Designing a helical minibinder against a Bacillus cereus phosphatase

This site on the nucleoside triphosphate/diphosphate phosphatase of Bacillus cereus poses a problem of mixed chemistry. Aliphatic side chains on a helix lie beside strands and loops that present aromatic rings, amides and positive charges. A binder has to cover the nonpolar surface without stripping water from polar groups that it cannot pair.

The target sequence is: MGFPKEGEKVQIHSYKHNGSIHRMWEETTILKGTQSLVIGANDRTVVTESDGRTWITREPAICYFHANYWFNVIGMLREEGVYYYCNLSSPFAYDSEALKYIDYDLDIKVYPDMTYTLLDEDEYEKHSQIMQYPPVIDTILKRNVAQLTQWIHQRKGPFAPDFVDMWYERYLMYRN

The starting binder, 64 residues long, is: SKRIELARFLKSFAAQLRAKVKRLRAEGHPLASFYTIHYIILKRFYANIKRKIAIAVANGEDPQ

This is the structural model for those sequences.
Amino acid sequence: MGFPKEGEKVQIHSYKHNGSIHRMWEETTILKGTQSLVIGANDRTVVTESDGRTWITREPAICYFHANYWFNVIGMLREEGVYYYCNLSSPFAYDSEALKYIDYDLDIKVYPDMTYTLLDEDEYEKHSQIMQYPPVIDTILKRNVAQLTQWIHQRKGPFAPDFVDMWYERYLMYRN
Amino acid sequence: SKRIELARFLKSFAAQLRAKVKRLRAEGHPLASFYTIHYIILKRFYANIKRKIAIAVANGEDPQ
């Protein structure tokens, strides 16, 4: 099992716990790839939803994946500042098809002033029952919500003040 | 005990996934590849937890 390499263009595939496709991103450029950490960027990439509907992203985004954390972070560059969308998820895996993770419903939206909102708790409760999430997964996810909010408060990792801007500038070196 | 308890549950869940992968592969089931990914993710996470426990024990720290 390898890891994606700098400059490589990959798909990202998000699944639900039962193996159904949640969402797919057609093209993401890898800016850093190691066994434990992947940083990528995309801009105007095709997204395919679970029902097959497609759309095209409108903002540059920096993606952060870590093998030991049950969340991934998408920093989006907008006129008013950086917004973050944080998916509570399994850690990533990588194969010849895509960078892959399992979505666990809960999301945290972070605003440019670093205030945040936890989203979709009702969806999590429903899906946990329908797909019968093992109790160990619930324990891990709750710990990782706490870990993620701690990172937000501390401006750690992808939330460091210049992280998104720095990686976006590196991404510009790979764009056409 | 939290870390050791987590490791025990992860081991059990990963073993269930491995058995499911074997069954699905034998059947040629289209979800075999997905559950292989799920198993790989859990196995790696479990290995990391085991490593943290081993480091704590080696340093004379509470592994729990």

All structures and outcomes here are computed predictions, and none has been tested experimentally.

The binder's first helix lies against target Pro134, Val136, Ile137 and Ile140. Its second runs from target Tyr15 and Gly19, across the strand bearing Lys100 and Ile102, to the loop holding Asn68 and Trp70. Each variant is made from the current lead, the best design so far, and compared with it.

1. With N48Y, predicted affinity rises. Binder Asn48, in the second helix, hydrogen-bonds to target Asn68 and rests against it. Tyrosine gives up the hydrogen bond but keeps the contact. Its ring may cover this loop better, and a hydrogen bond between amides is often worth little where water competes for both. This variant becomes the current lead.

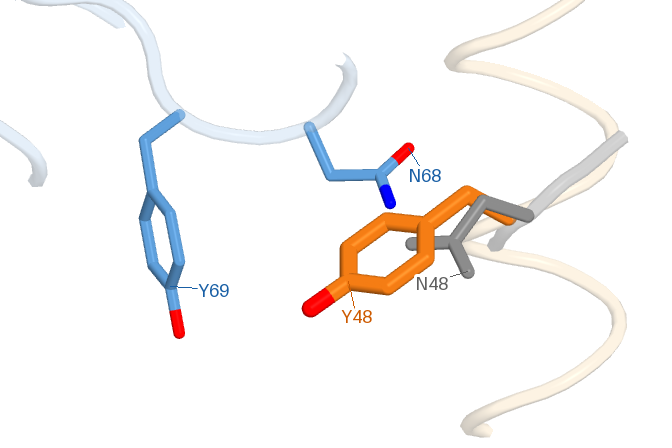
N48Y beside target Asn68 and Tyr69, with the old side chain gray, the new one orange and target residues blue. Throughout, dashed lines are the polar contacts of just the one model drawn; only those that persist from model to model count as bonds in the text.

2. S12D/H38L/F45Y leaves predicted affinity about the same. Binder position 12, in the first helix, has no lasting target contact as serine or aspartate. In the second helix, Leu38 meets target Ile102 as histidine does, and Tyr45 keeps phenylalanine's contacts with target Asn68, Trp70 and Ile140. This preserved packing may explain the tie, despite small shifts elsewhere. The mutations are not kept.

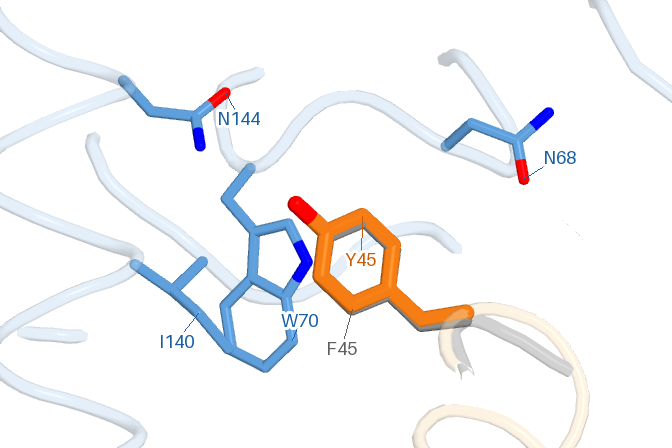
F45Y with target Asn68, Trp70, Ile140 and Asn144.

3. L31A/H38W/Y48T comes out far behind in the prediction and is dropped. Binder Ala31 loses leucine's contact with target Gly19, while Thr48 trades the aromatic ring for a hydrogen bond to target Asn68. Binder Trp38 reaches beyond target Ile102 to His17, Trp70, Tyr104 and Ile137, yet binder Leu10 and Phe13 both lose target Val136. The bulky indole may wedge the first helix away, although its effect cannot be separated from those of the other mutations.

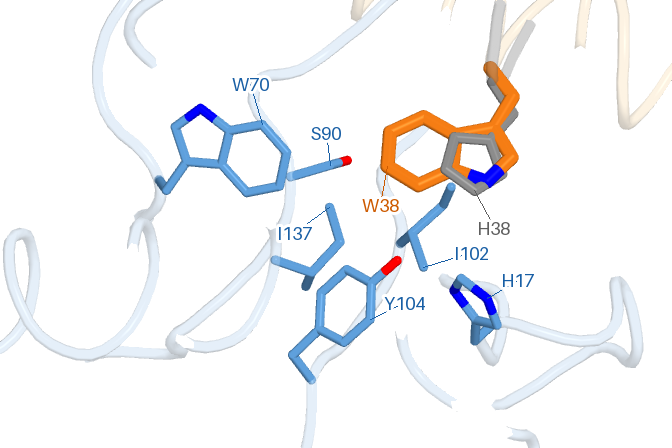
H38W among target His17, Trp70, Ile102, Tyr104 and Ile137.

4. F13Y is slightly favored by the calculation. Either ring at this first-helix position lies against target Pro134, Val136 and Ile137, a nonpolar patch suited to an aromatic face. The added hydroxyl finds no new partner, so the contacts do not explain the small gain. Tyr13 joins Tyr48 in the current lead.

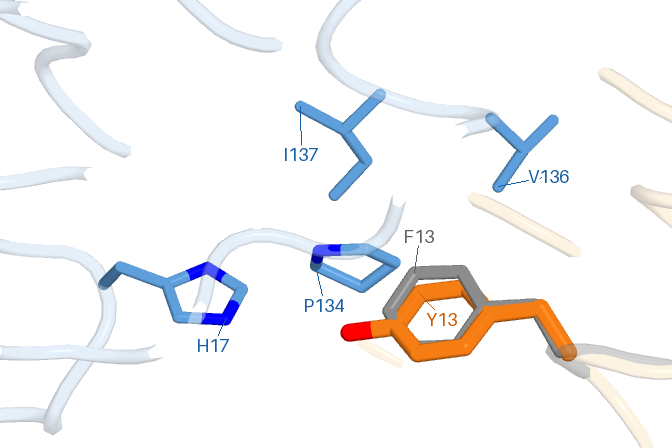
F13Y with target His17, Pro134, Val136 and Ile137.

5. For F34Q/Y35H/I37M, predicted affinity falls. Binder Phe34, in the second helix, spans target Tyr15, His17, Asn18, Gly19 and Ile102, of which glutamine retains only Tyr15 and Gly19. Binder His35 hydrogen-bonds to the backbone of target Asn18, a residue that tyrosine only grazes. Binder Met37 keeps target Lys100 and exchanges Met1 for Tyr15 and Ile102, while binder Ile40 and Leu42 lose target Met1 and Trp70, respectively. Loss of the broad ring at 34 is a plausible cause, but it is not isolated. The current lead stands.

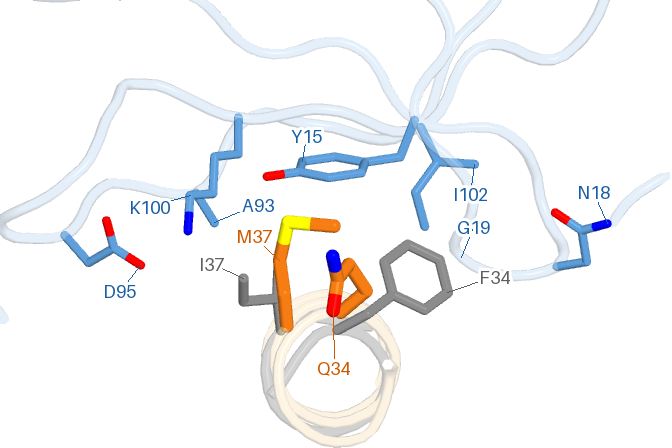
F34Q and I37M with target Tyr15, Asn18, Gly19, Lys100 and Ile102.

6. F45Y alone makes no appreciable difference to predicted affinity. Both rings sit against target Asn68, Trp70 and Ile140, suggesting that the hydroxyl is accommodated but adds little. Binder Ser1 gains a hydrogen bond to target Arg143, and binder Arg44 meets target Met1, without evident benefit. Phenylalanine stays.

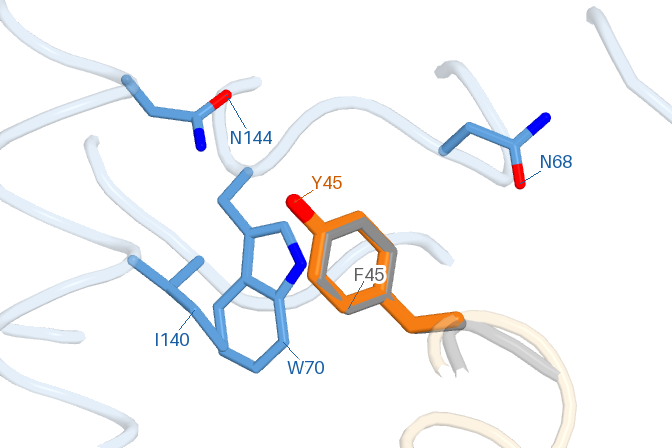
F45Y beside target Asn68, Trp70 and Ile140.

7. L31V comes out level in the prediction. Near the start of the second helix, leucine touches target Gly19, whereas the shorter valine only brushes target Asn18. The glycine contact therefore seems to matter little, though a new backbone hydrogen bond from binder Ser1 to target Arg143 could mask a small loss. Leucine is retained.

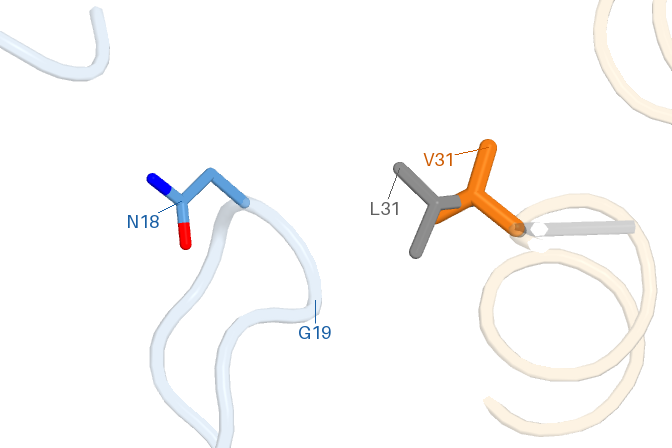
L31V near target Asn18 and Gly19.

8. The calculation neither favors nor disfavors H38F/L42I/F45Y. Binder Phe38 keeps target Ile102 and adds His17, Ile42 takes over leucine's contact with target Trp70, and Tyr45 keeps the same neighbors. However, binder Leu10 and Tyr13 lose target Val136, Tyr13 also loses target Ile137, and binder Arg3 approaches the like charge of target Arg143. Gains on one helix may offset losses on the other. The current lead is unchanged.

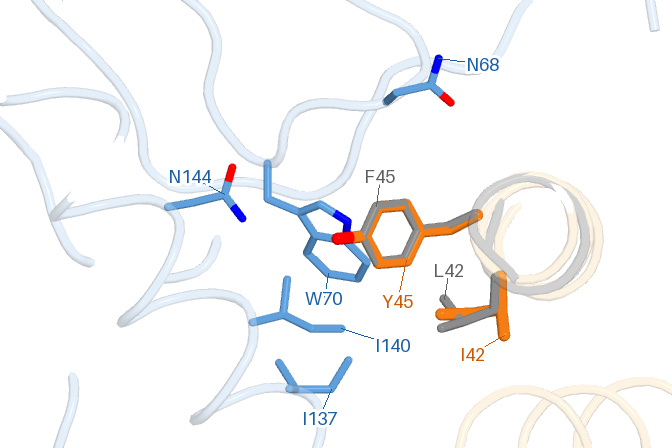
F45Y and L42I with target Asn68, Trp70, Ile137 and Ile140.

9. R3L/F9M/I37M is expected to be a stronger binder. Binder Arg3 has no stable target contact, and its replacement, leucine, lightly touches target Arg143 and removes a potentially repulsive charge. Binder Met9 keeps phenylalanine's contact with target Val136 and adds Pro135. Where binder Ile37 meets target Met1 and Lys100, methionine lies across target Tyr15, Ala93, Lys100 and Ile102. Flexible, unbranched side chains may follow these surfaces more closely, but no single mutation can be credited. All three enter the current lead.

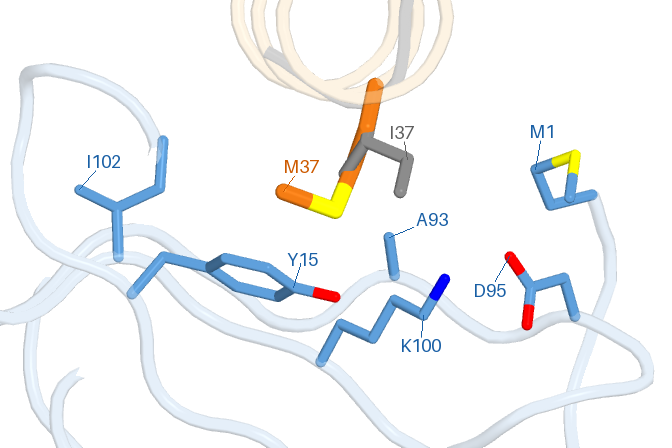
I37M among target Met1, Tyr15, Ala93, Lys100 and Ile102.

10. Predicted affinity holds steady with H38L. Leucine and histidine both rest on target Ile102, which suggests that this contact does not depend on the polar imidazole. Binder Lys52 also comes near the positively charged target Arg143, with no clear net cost. Histidine remains.

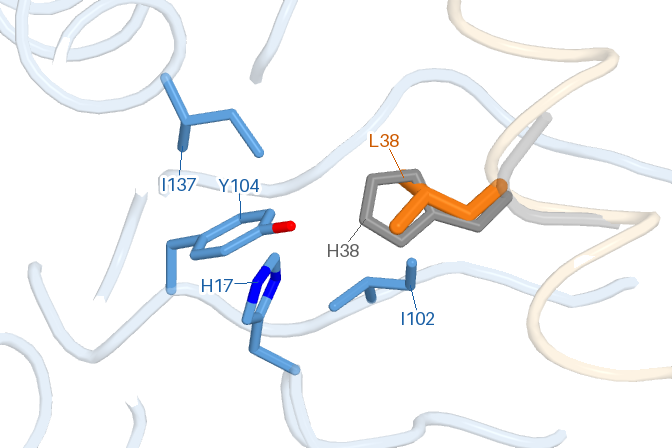
H38L with target His17, Ile102, Tyr104 and Ile137.

11. F45Y, now made alongside the binder's new methionines, ties with the current lead in the prediction. The ring again meets target Asn68, Trp70 and Ile140 with or without its hydroxyl. The changes elsewhere apparently create no use for that group, and the mutation is set aside.

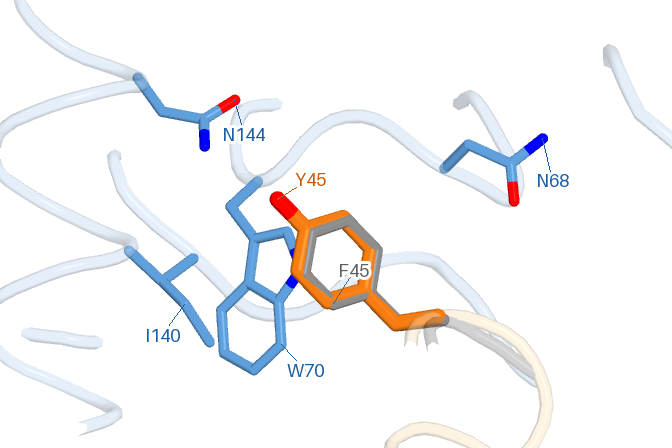
F45Y shown with target Asn68, Trp70, Ile140 and Asn144.

12. M9I is expected to bind about as well as the current lead. The shorter, branched isoleucine keeps target Val136 but loses Pro135. Nonpolar cover for that valine may be enough here, which cautions against attributing the gain in variant 9 to the proline contact. Methionine is kept.

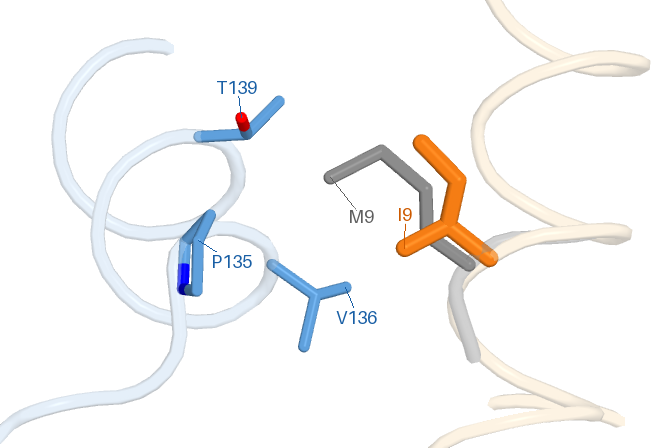
M9I beside target Pro135, Val136 and Thr139.

13. With Y13W, predicted affinity is essentially unchanged. The indole preserves contact with target Pro134, Val136 and Ile137 and extends to Trp70. Among other shifts, binder Leu42 loses that same tryptophan, and binder Met9 moves from target Pro135 to Thr139. The larger ring seems mainly to redistribute the packing, and tyrosine stays.

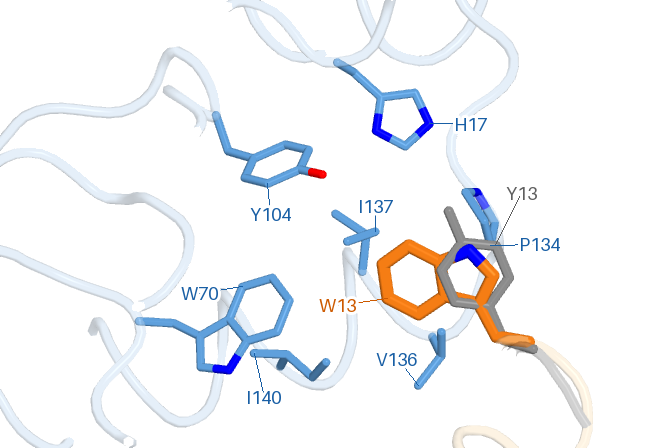
Y13W among target Trp70, Pro134, Val136 and Ile137.

14. F45V comes out neither ahead nor behind in the prediction. Valine keeps target Trp70, loses Asn68 and Ile140, and picks up Pro91. Elsewhere, binder Leu3 settles against target Arg143, and binder Tyr35 hydrogen-bonds to the backbone of target Asn18. A ring thus appears dispensable at position 45, perhaps because other contacts compensate. The mutation is not carried forward.

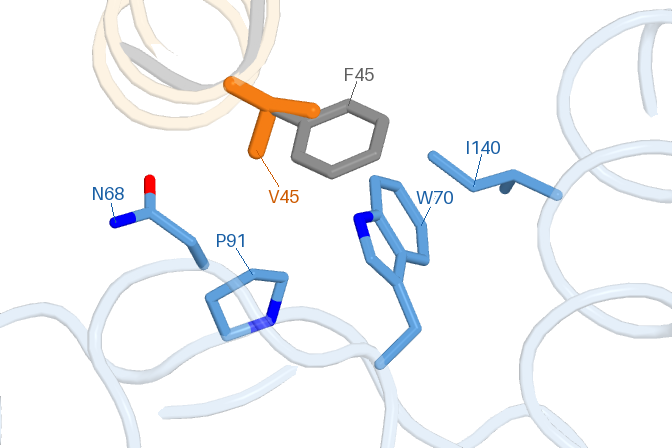
F45V with target Asn68, Trp70, Pro91 and Ile140.

15. K2E/M37L/H38L produces no clear shift in predicted affinity. Binder Lys2 only skims target Arg143, whereas glutamate forms a salt bridge with it. Binder Leu37 keeps target Tyr15 and Lys100 but loses Ala93 and Ile102, and binder position 38 still touches target Ile102. The ion pair may balance the lost packing, or both effects may be small. The current lead stands.

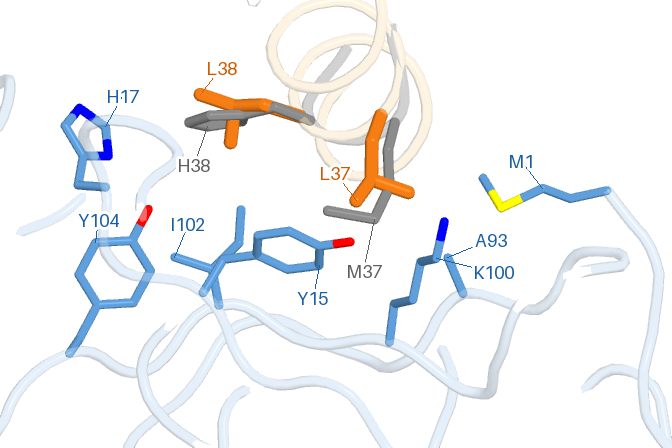
M37L and H38L with target Tyr15, Ala93, Lys100 and Ile102.

16. S12E/P30K/A56E is on a par with the current lead in the calculation. These binder positions lie in the first helix, the connecting loop and the second helix, and none makes a persistent target contact before or after mutation. The new charges probably remain in water. None is kept.

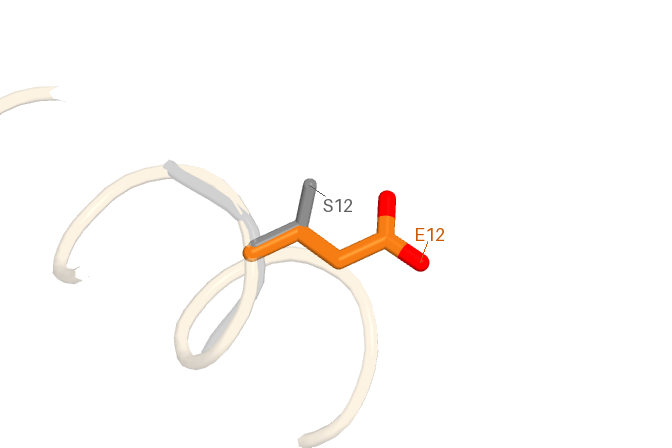
S12E on the binder, with no target residue close enough to be drawn.

The best design overall is variant 9, which carries R3L/F9M/F13Y/I37M/N48Y. It comes out far ahead of the start in the prediction, and its interface is modelled with confidence.

Its sequence is: SKLIELARMLKSYAAQLRAKVKRLRAEGHPLASFYTMHYIILKRFYAYIKRKIAIAVANGEDPQ

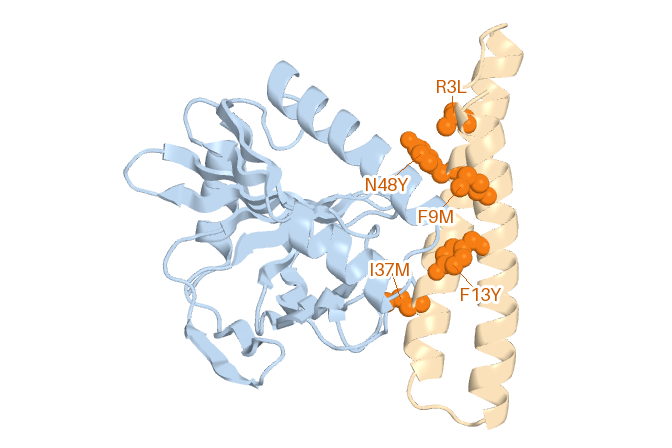
The final complex, with the target pale blue, the binder pale orange and side chains that differ from the start as orange spheres.

Against this target, the predictions favor largely nonpolar packing from both binder helices. On the first, Leu6, Met9, Leu10 and Tyr13 cover the target stretch from Pro134 to Ile140. Binder position 9 accepts methionine or isoleucine, and position 13 suits an aromatic ring, with tyrosine slightly ahead of phenylalanine and level with tryptophan.

On the second helix, the favored design has Phe34 and Met37 over target Tyr15 and Ile102, Ile41 against target Ser90, Pro91 and Ala93, and Leu42 and Phe45 against target Trp70. Binder Arg44 adds hydrogen bonds to the backbone of target Ala67 and Phe92. The clearest single preference is for tyrosine over asparagine at binder position 48, beside target Asn68. Binder Met37 and the uncharged Leu3 are favored only as part of a group. Position 45 tolerates tyrosine or valine, and position 38 tolerates leucine or, in combination, phenylalanine.

The predictions disfavor the combination of tryptophan at binder position 38 with small side chains at 31 and 48, and the one that replaces the ring at 34 with glutamine, although the blame within each is inferred. They give no reward for charges added away from the interface, and a new hydrogen bond or salt bridge is no guarantee of higher predicted affinity when packing is lost along with it.